# Mutating a helical minibinder against oxidized purine nucleoside triphosphate hydrolase

The starting design is a 90-residue minibinder that lays its first helix across the strands and loops of its target, oxidized purine nucleoside triphosphate hydrolase from Elateroidea. Its second and third helices add smaller contacts. All structures and effects on binding described here come from a structure prediction model, not from laboratory tests.

Target sequence: MHTTHYTLIFIKTQNHVLLGYKKRGFGQQKWNGFGGKLEENETISEGAIRELFEESNLVVEKQHLHYMGVVTYDDDVHRRIVYIFSASQVEGDLKESDEMRPQWFEFENIPYHNMWPDSQFWLPLVLNDHHLQARFTYNDYKIYKYNVEQLDVIPDLIHVEA

Starting design: MSEEEKEPRKWMAFRLLDLLADLAEEAGNKELEKRAKRFTDLIDEGKVDVSKNQEKYEKLKKKAHKYFKKPDDELAEELKELIKELVEAQ

Predicted complex (target, then binder):
Amino acid sequence: MHTTHYTLIFIKTQNHVLLGYKKRGFGQQKWNGFGGKLEENETISEGAIRELFEESNLVVEKQHLHYMGVVTYDDDVHRRIVYIFSASQVEGDLKESDEMRPQWFEFENIPYHNMWPDSQFWLPLVLNDHHLQARFTYNDYKIYKYNVEQLDVIPDLIHVEA
Amino acid sequence: MSEEEKEPRKWMAFRLLDLLADLAEEAGNKELEKRAKRFTDLIDEGKVDVSKNQEKYEKLKKKAHKYFKKPDDELAEELKELIKELVEAQ
């Protein structure tokens, strides 16, 4: 089974989250956090920070980047592991890019109908500052089963990355 | 076809081609990797619509799944040819 690693950051306040409208490529015409495929010569945290900057022009310091947990997507040939982060303290001027159009949403106005269908099951945990572990299993390109758990204790990223 | 139906098909194609490119790279098949990535770009740019040649696209999917389970050079050559035909049919 082939495994691919991704990062995903949600920039948030107490009642708003910053999402990006994906303008092209995988996930186009959907809102999501900022992130992408992990590269070979970086840590998971470094990949998350790099992708945030590339997609939004925002800079997050590692000390302000909070690891929230993991969402895993499995099918019979491929596992996609998405490391979920949140941050409330960022620097820089938010910019629209060729790939993403950013917009702030109040939590109650999050456009779940225009996000990946699984987002509604786990994103609320992230927004309420809970840690999570989730797994979505595909059968023939459809979600066959899933499990979403709130975690009391989250592993240190150093142990996960080792 | 509805927007909901078109979106899942395009999304599924991107997932298929992304995995194909990754496995081709791991197998050292630079040409297959390049063709898979280029095909993704053409679909993304609207220059190729996989729904307009559904029979051939289904054949690509079946061959790709065989390659995913066990990469080999013969399947790689068939995949390169199928991608070429799908691009040229547009």

Each round mutates a binder residue in the running best, which is initially the starting design.

1. What happens with asparagine in place of Asp44? The design ranks worse. From helix 2, the aspartate rests against the target's Arg24 and hydrogen-bonds to its Gln28 and Gly25 backbone. The mutant cannot be placed reliably, so it is only an inference that the charge helps while Arg24 is close.

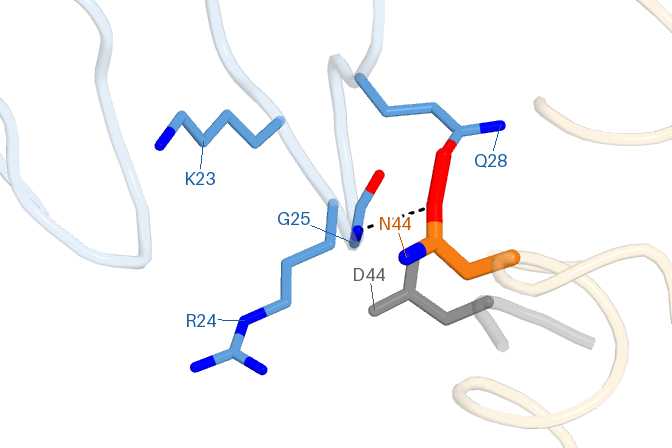
Asparagine in place of Asp44 near the target's Arg24, Gly25 and Gln28, with the old side chain gray, the new one orange and target residues blue. In every panel, a dashed line is a polar contact in that particular model; the text follows the consensus of the predictions, so the two can differ.

2. How does lysine in place of His65 fare? It ranks about the same, so the running best stands. The histidine, on helix 3, only grazes the target's Asp76, whereas lysine forms a salt bridge with it. The cost of removing water from both charges may cancel the gain.

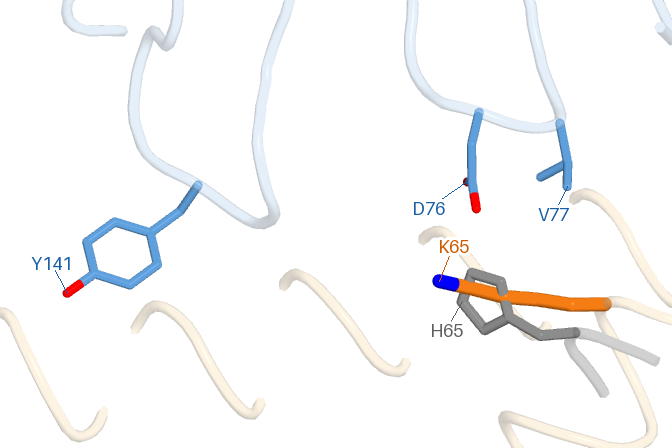
Lysine in place of His65, with the target's Asp76, Val77 and Tyr141.

3. What does isoleucine in place of Leu19 do? This mutation ranks worse. Leucine, on helix 1, packs against the target's His2 and His78, and the mutant has no dependable pose. Isoleucine is similarly hydrophobic but branches nearer the backbone, which suggests that shape matters here.

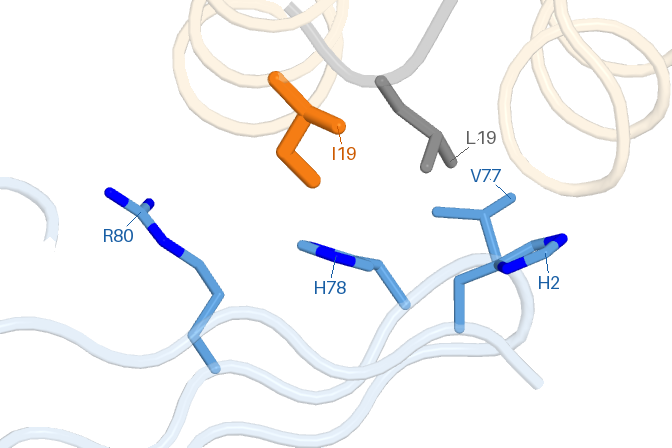
Isoleucine in place of Leu19, with the target's His2, Val77, His78 and Arg80.

4. What comes of valine in place of Lys69? The result ranks worse. This helix 3 lysine lies against the target's Val77, beside Asp76. The mutant's placement is uncertain, but valine plausibly lacks both the reach and the positive charge that suit this acidic loop.

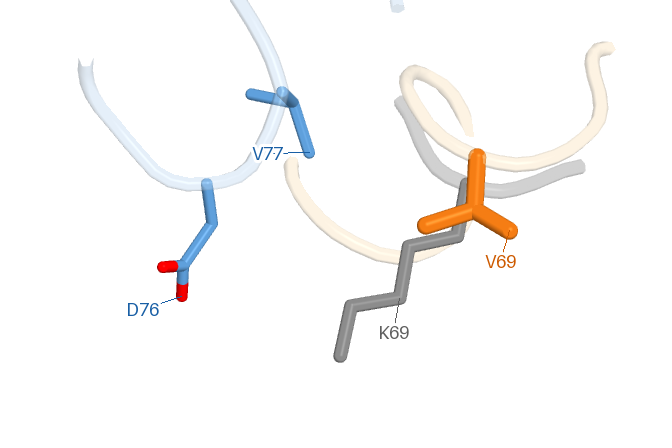
Valine in place of Lys69, with the target's Asp76 and Val77.

5. How does glutamate in place of Leu19 compare? It ranks far worse, and the model cannot settle on a pose. A carboxylate is probably costly to bury where leucine covers the target's His2 and His78, especially with the target's Asp75 nearby.

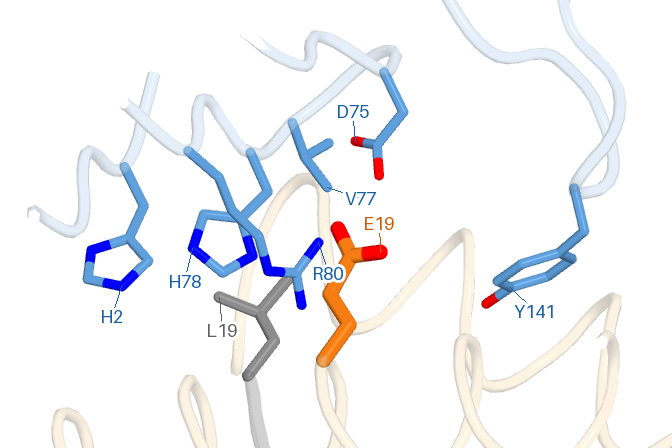
Glutamate in place of Leu19, with the target's His2, Asp75, His78 and Arg80.

6. What about alanine in place of Leu19? The design ranks worse, again without a trustworthy pose. Alanine suits a helix but is probably too short to reach the target's His2 and His78. Together, the substitutions here suggest a need for leucine's size, shape and nonpolar surface.

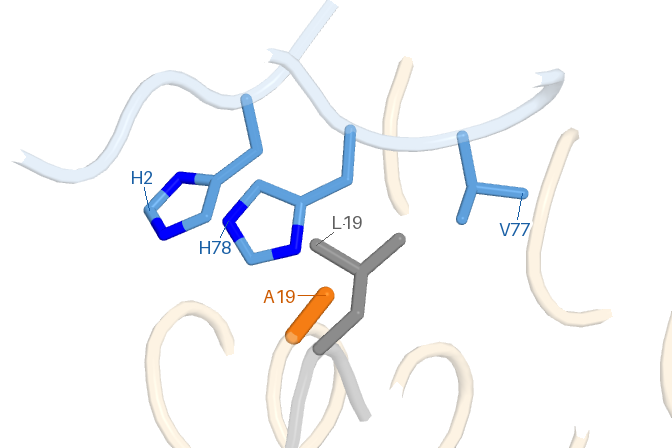
Alanine in place of Leu19, with the target's His2, Val77 and His78.

7. What follows from aspartate in place of Lys69? The mutant ranks far worse. No reliable pose shows what replaces lysine's contact with the target's Val77. Aspartate is short like valine and may also repel the target's Asp76, which would account for the larger drop.

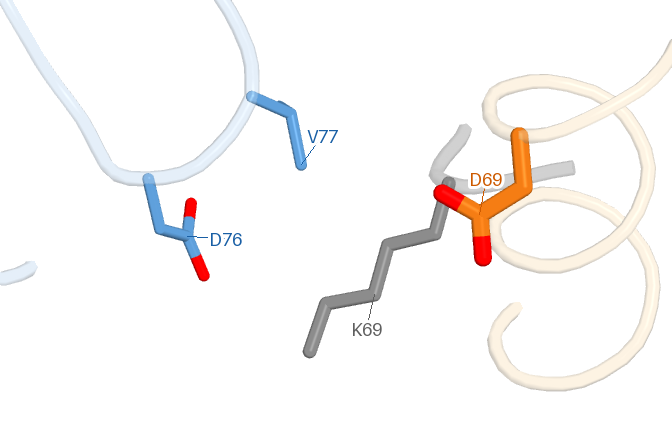
Aspartate in place of Lys69, with the target's Asp76 and Val77.

8. What happens with leucine in place of Glu7? It ranks far better and becomes the running best. Early in helix 1, glutamate hardly reaches the target's Gln28, while leucine packs against both Gln28 and Gln29. The binder's Trp11 also gains contact with the target's Gly27. Closer packing on this stretch seems to outweigh two losses: the binder's Lys10 no longer hydrogen-bonds to the target's Gln28, and its Arg15 gives up a salt bridge to the target's Asp75.

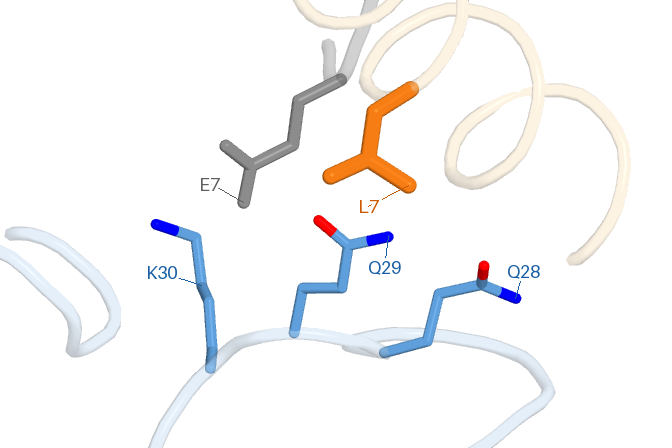
Leucine in place of Glu7, with the target's Gln28, Gln29 and Lys30.

9. How does leucine in place of Met12 fare? It ranks worse than the new running best. Methionine reaches from helix 1 to the target's Asp140 and Tyr141, but leucine keeps only Asp140. The longer, flexible chain appears better able to meet the tyrosine ring.

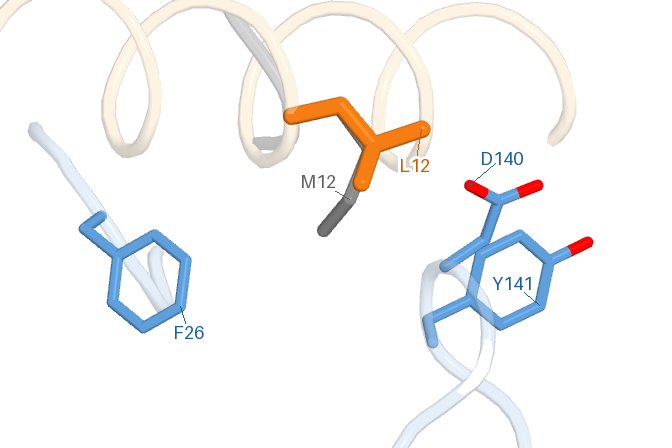
Leucine in place of Met12, with the target's Phe26, Asp140 and Tyr141.

10. What does alanine in place of Phe68 do? The ranking is essentially unchanged, and phenylalanine stays. Either residue touches the target's Val77 from helix 3, and in the mutant the binder's Lys61 gains a salt bridge to the target's Asp140. The ring may contribute little, or the new bridge may offset its loss.

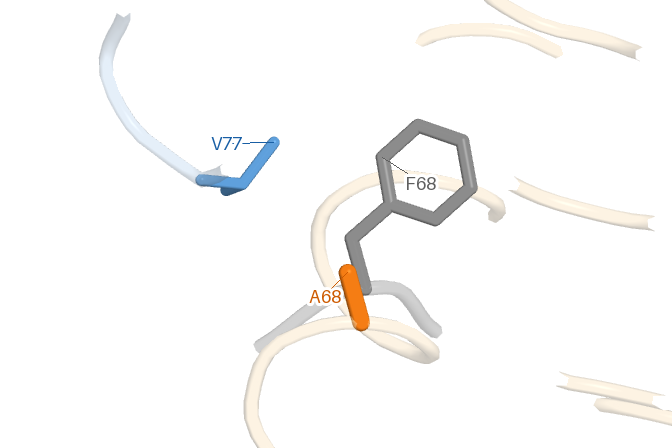
Alanine in place of Phe68, with the target's Val77.

11. What comes of asparagine in place of Leu23? The design ranks far worse. Leucine, further along helix 1, packs against the target's His2, which the polar asparagine only brushes. The binder's Asp22 moves into contact with that histidine, while its His65 leaves the target's Val77. Losing nonpolar cover, along with asparagine's low helix propensity, probably unsettles this end of the interface.

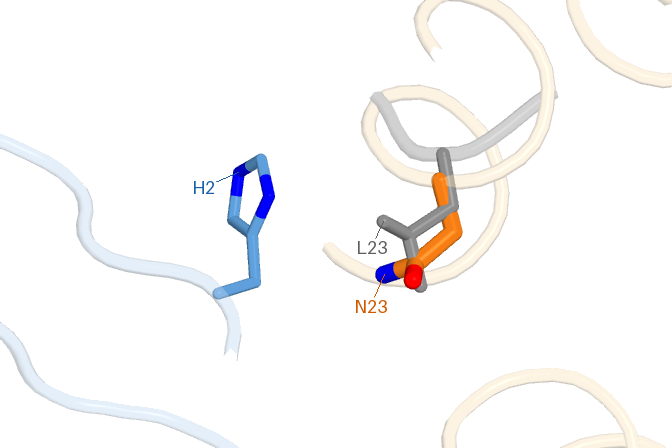
Asparagine in place of Leu23, with the target's His2.

12. How does arginine in place of Pro8 compare? This one ranks better and is carried forward. Both residues pack against the target's Tyr141, but the arginine's backbone also hydrogen-bonds to it. Proline lacks a backbone NH and constrains the helix, so replacing it may ease the fit, though the side chain chosen could matter too.

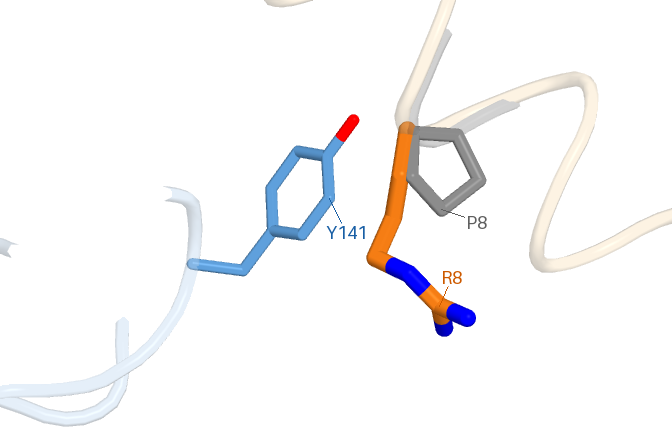
Arginine in place of Pro8, with the target's Tyr141.

13. What about phenylalanine in place of Arg8? It ranks worse, so arginine remains. The ring packs against the target's Asp140 and Tyr141, but the backbone hydrogen bond disappears and the binder's Met12 loses contact with Tyr141. A rigid ring may crowd a spot that accommodates flexible arginine, so removing proline seems to be only part of the explanation.

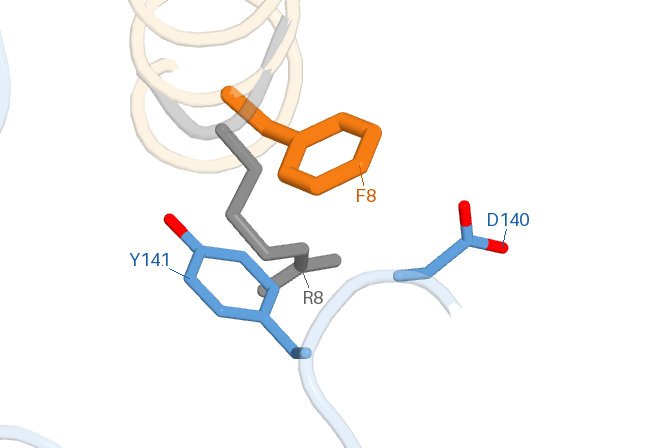
Phenylalanine in place of Arg8, with the target's Asp140 and Tyr141.

14. What follows from glutamine in place of Asp18? The mutant ranks far worse. Aspartate, midway along helix 1, forms a salt bridge with the target's Lys37, whereas neutral glutamine scarcely meets it. This charge pair appears to anchor the helix.

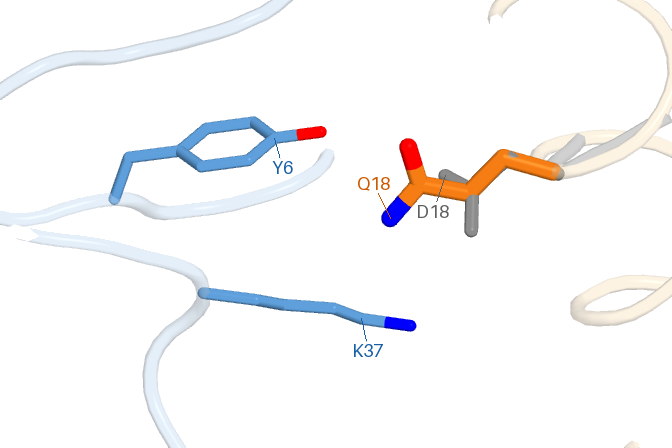
Glutamine in place of Asp18, with the target's Tyr6 and Lys37.

15. What happens with aspartate in place of Trp11? The design ranks better and takes over as the running best. Tryptophan spreads from helix 1 across the target's Phe26, Gly27, Gln28, Lys30 and Trp116, hydrogen-bonding to the Gln28 backbone. Aspartate gives up most of that, but packs against the target's Phe26 and Tyr141 and hydrogen-bonds to Tyr141 and the Gly27 backbone. Well-placed polar bonds linking two target loops seem to count for more than bulk.

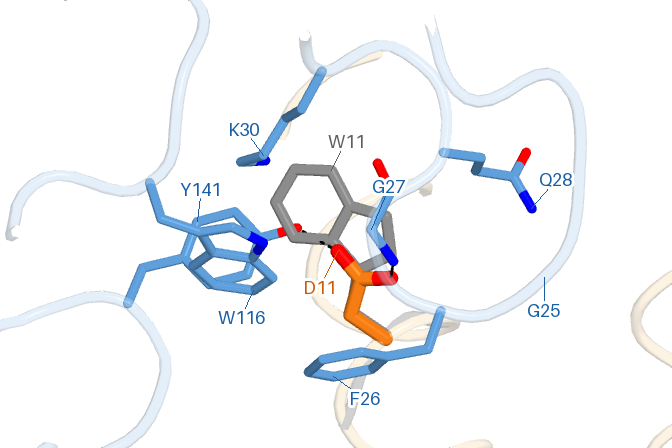
Aspartate in place of Trp11, with the target's Phe26, Gly27, Gln28, Trp116 and Tyr141.

16. How does asparagine in place of Asp44 fare in the present design? It ranks about level, and aspartate is kept. Asparagine retains the hydrogen bond to the target's Gly25 backbone but loses the one to Gln28. Aspartate no longer packs against the target's Arg24 by this stage, which may explain why its charge matters less than in round 1.

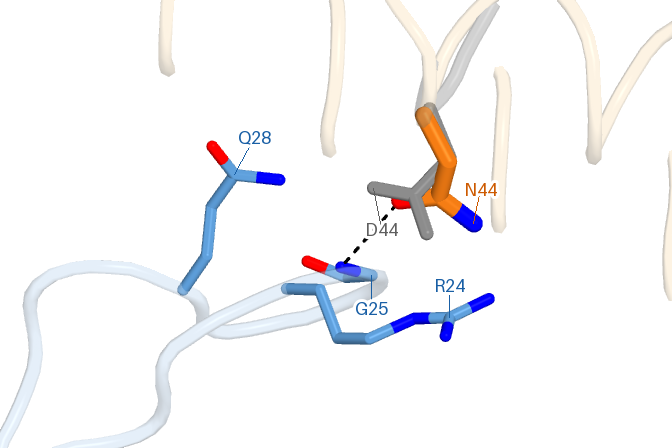
Asparagine in place of Asp44, with the target's Arg24, Gly25 and Gln28.

17. What does tyrosine in place of Phe68 do? The ranking hardly moves, and the mutation is not kept. Both rings rest on the target's Val77, and the hydroxyl adds no contact. Taken with the alanine result, this suggests a tolerant position.

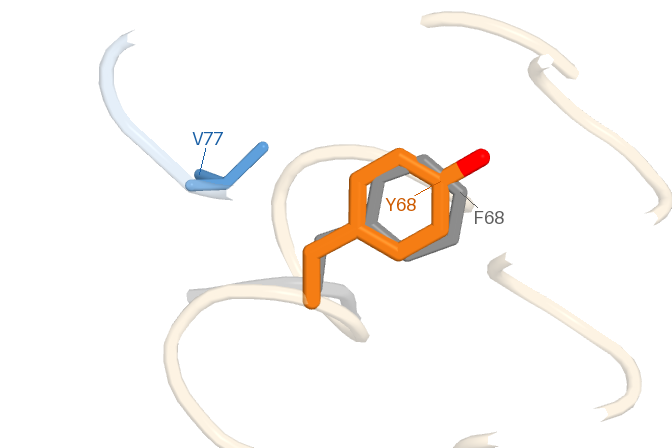
Tyrosine in place of Phe68, with the target's Val77.

18. What comes of lysine in place of Phe14? It ranks far worse. Phenylalanine, on helix 1, packs against the target's Gly25 and Phe26. Lysine still touches Gly25 and hydrogen-bonds to its backbone, but loses Phe26, and the binder's Asp44 loses its bond to the target's Gln28. The new hydrogen bond is apparently a poor exchange for aromatic packing.

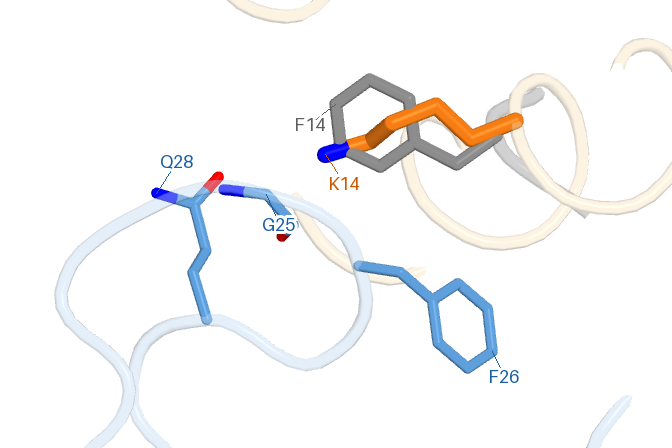
Lysine in place of Phe14, with the target's Gly25, Phe26 and Gln28.

The best design overall comes from round 15 and combines leucine in place of Glu7, arginine in place of Pro8 and aspartate in place of Trp11. It ranks far better than the start, and its interface is predicted with confidence. Arg8 still packs against the target's Tyr141, although its backbone hydrogen bond does not persist.

Final design: MSEEEKLRRKDMAFRLLDLLADLAEEAGNKELEKRAKRFTDLIDEGKVDVSKNQEKYEKLKKKAHKYFKKPDDELAEELKELIKELVEAQ

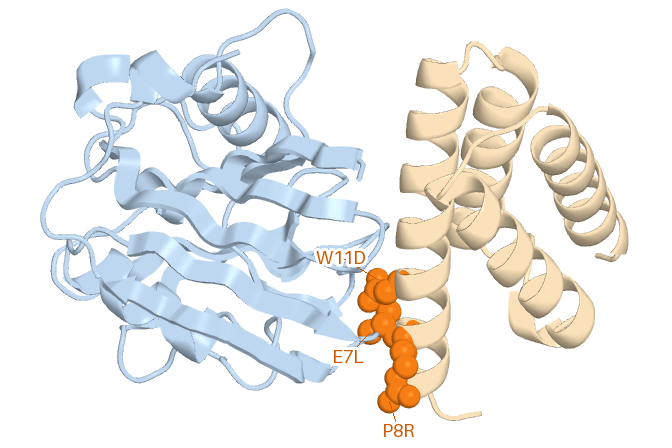
The final complex, with the target pale blue, the binder pale orange and side chains that differ from the start as orange spheres.

For this target, the predictions favor an interface carried mainly by helix 1. Its nonpolar contacts come from Leu7 on the target's Gln28 and Gln29, Met12 on Tyr141, Phe14 on Gly25 and Phe26, Leu19 on His2 and His78, and Leu23 on His2. They also favor flexible Arg8 beside the target's Tyr141, small Asp11 bonding to Gly27 and Tyr141, and acidic Asp18 facing Lys37. On helix 3, long, positive Lys69 suits the target's Asp76 and Val77. Binder positions 65 and 68 tolerate the changes tried, while the value of the charge at 44 depends on the surrounding design.

The predictions weigh against polar or charged replacements at binder positions 14, 19 and 23, a neutral amide at 18, and short or acidic side chains at 69. Shape matters as well: they disfavor proline or phenylalanine at 8, leucine at 12, and isoleucine or alanine at 19.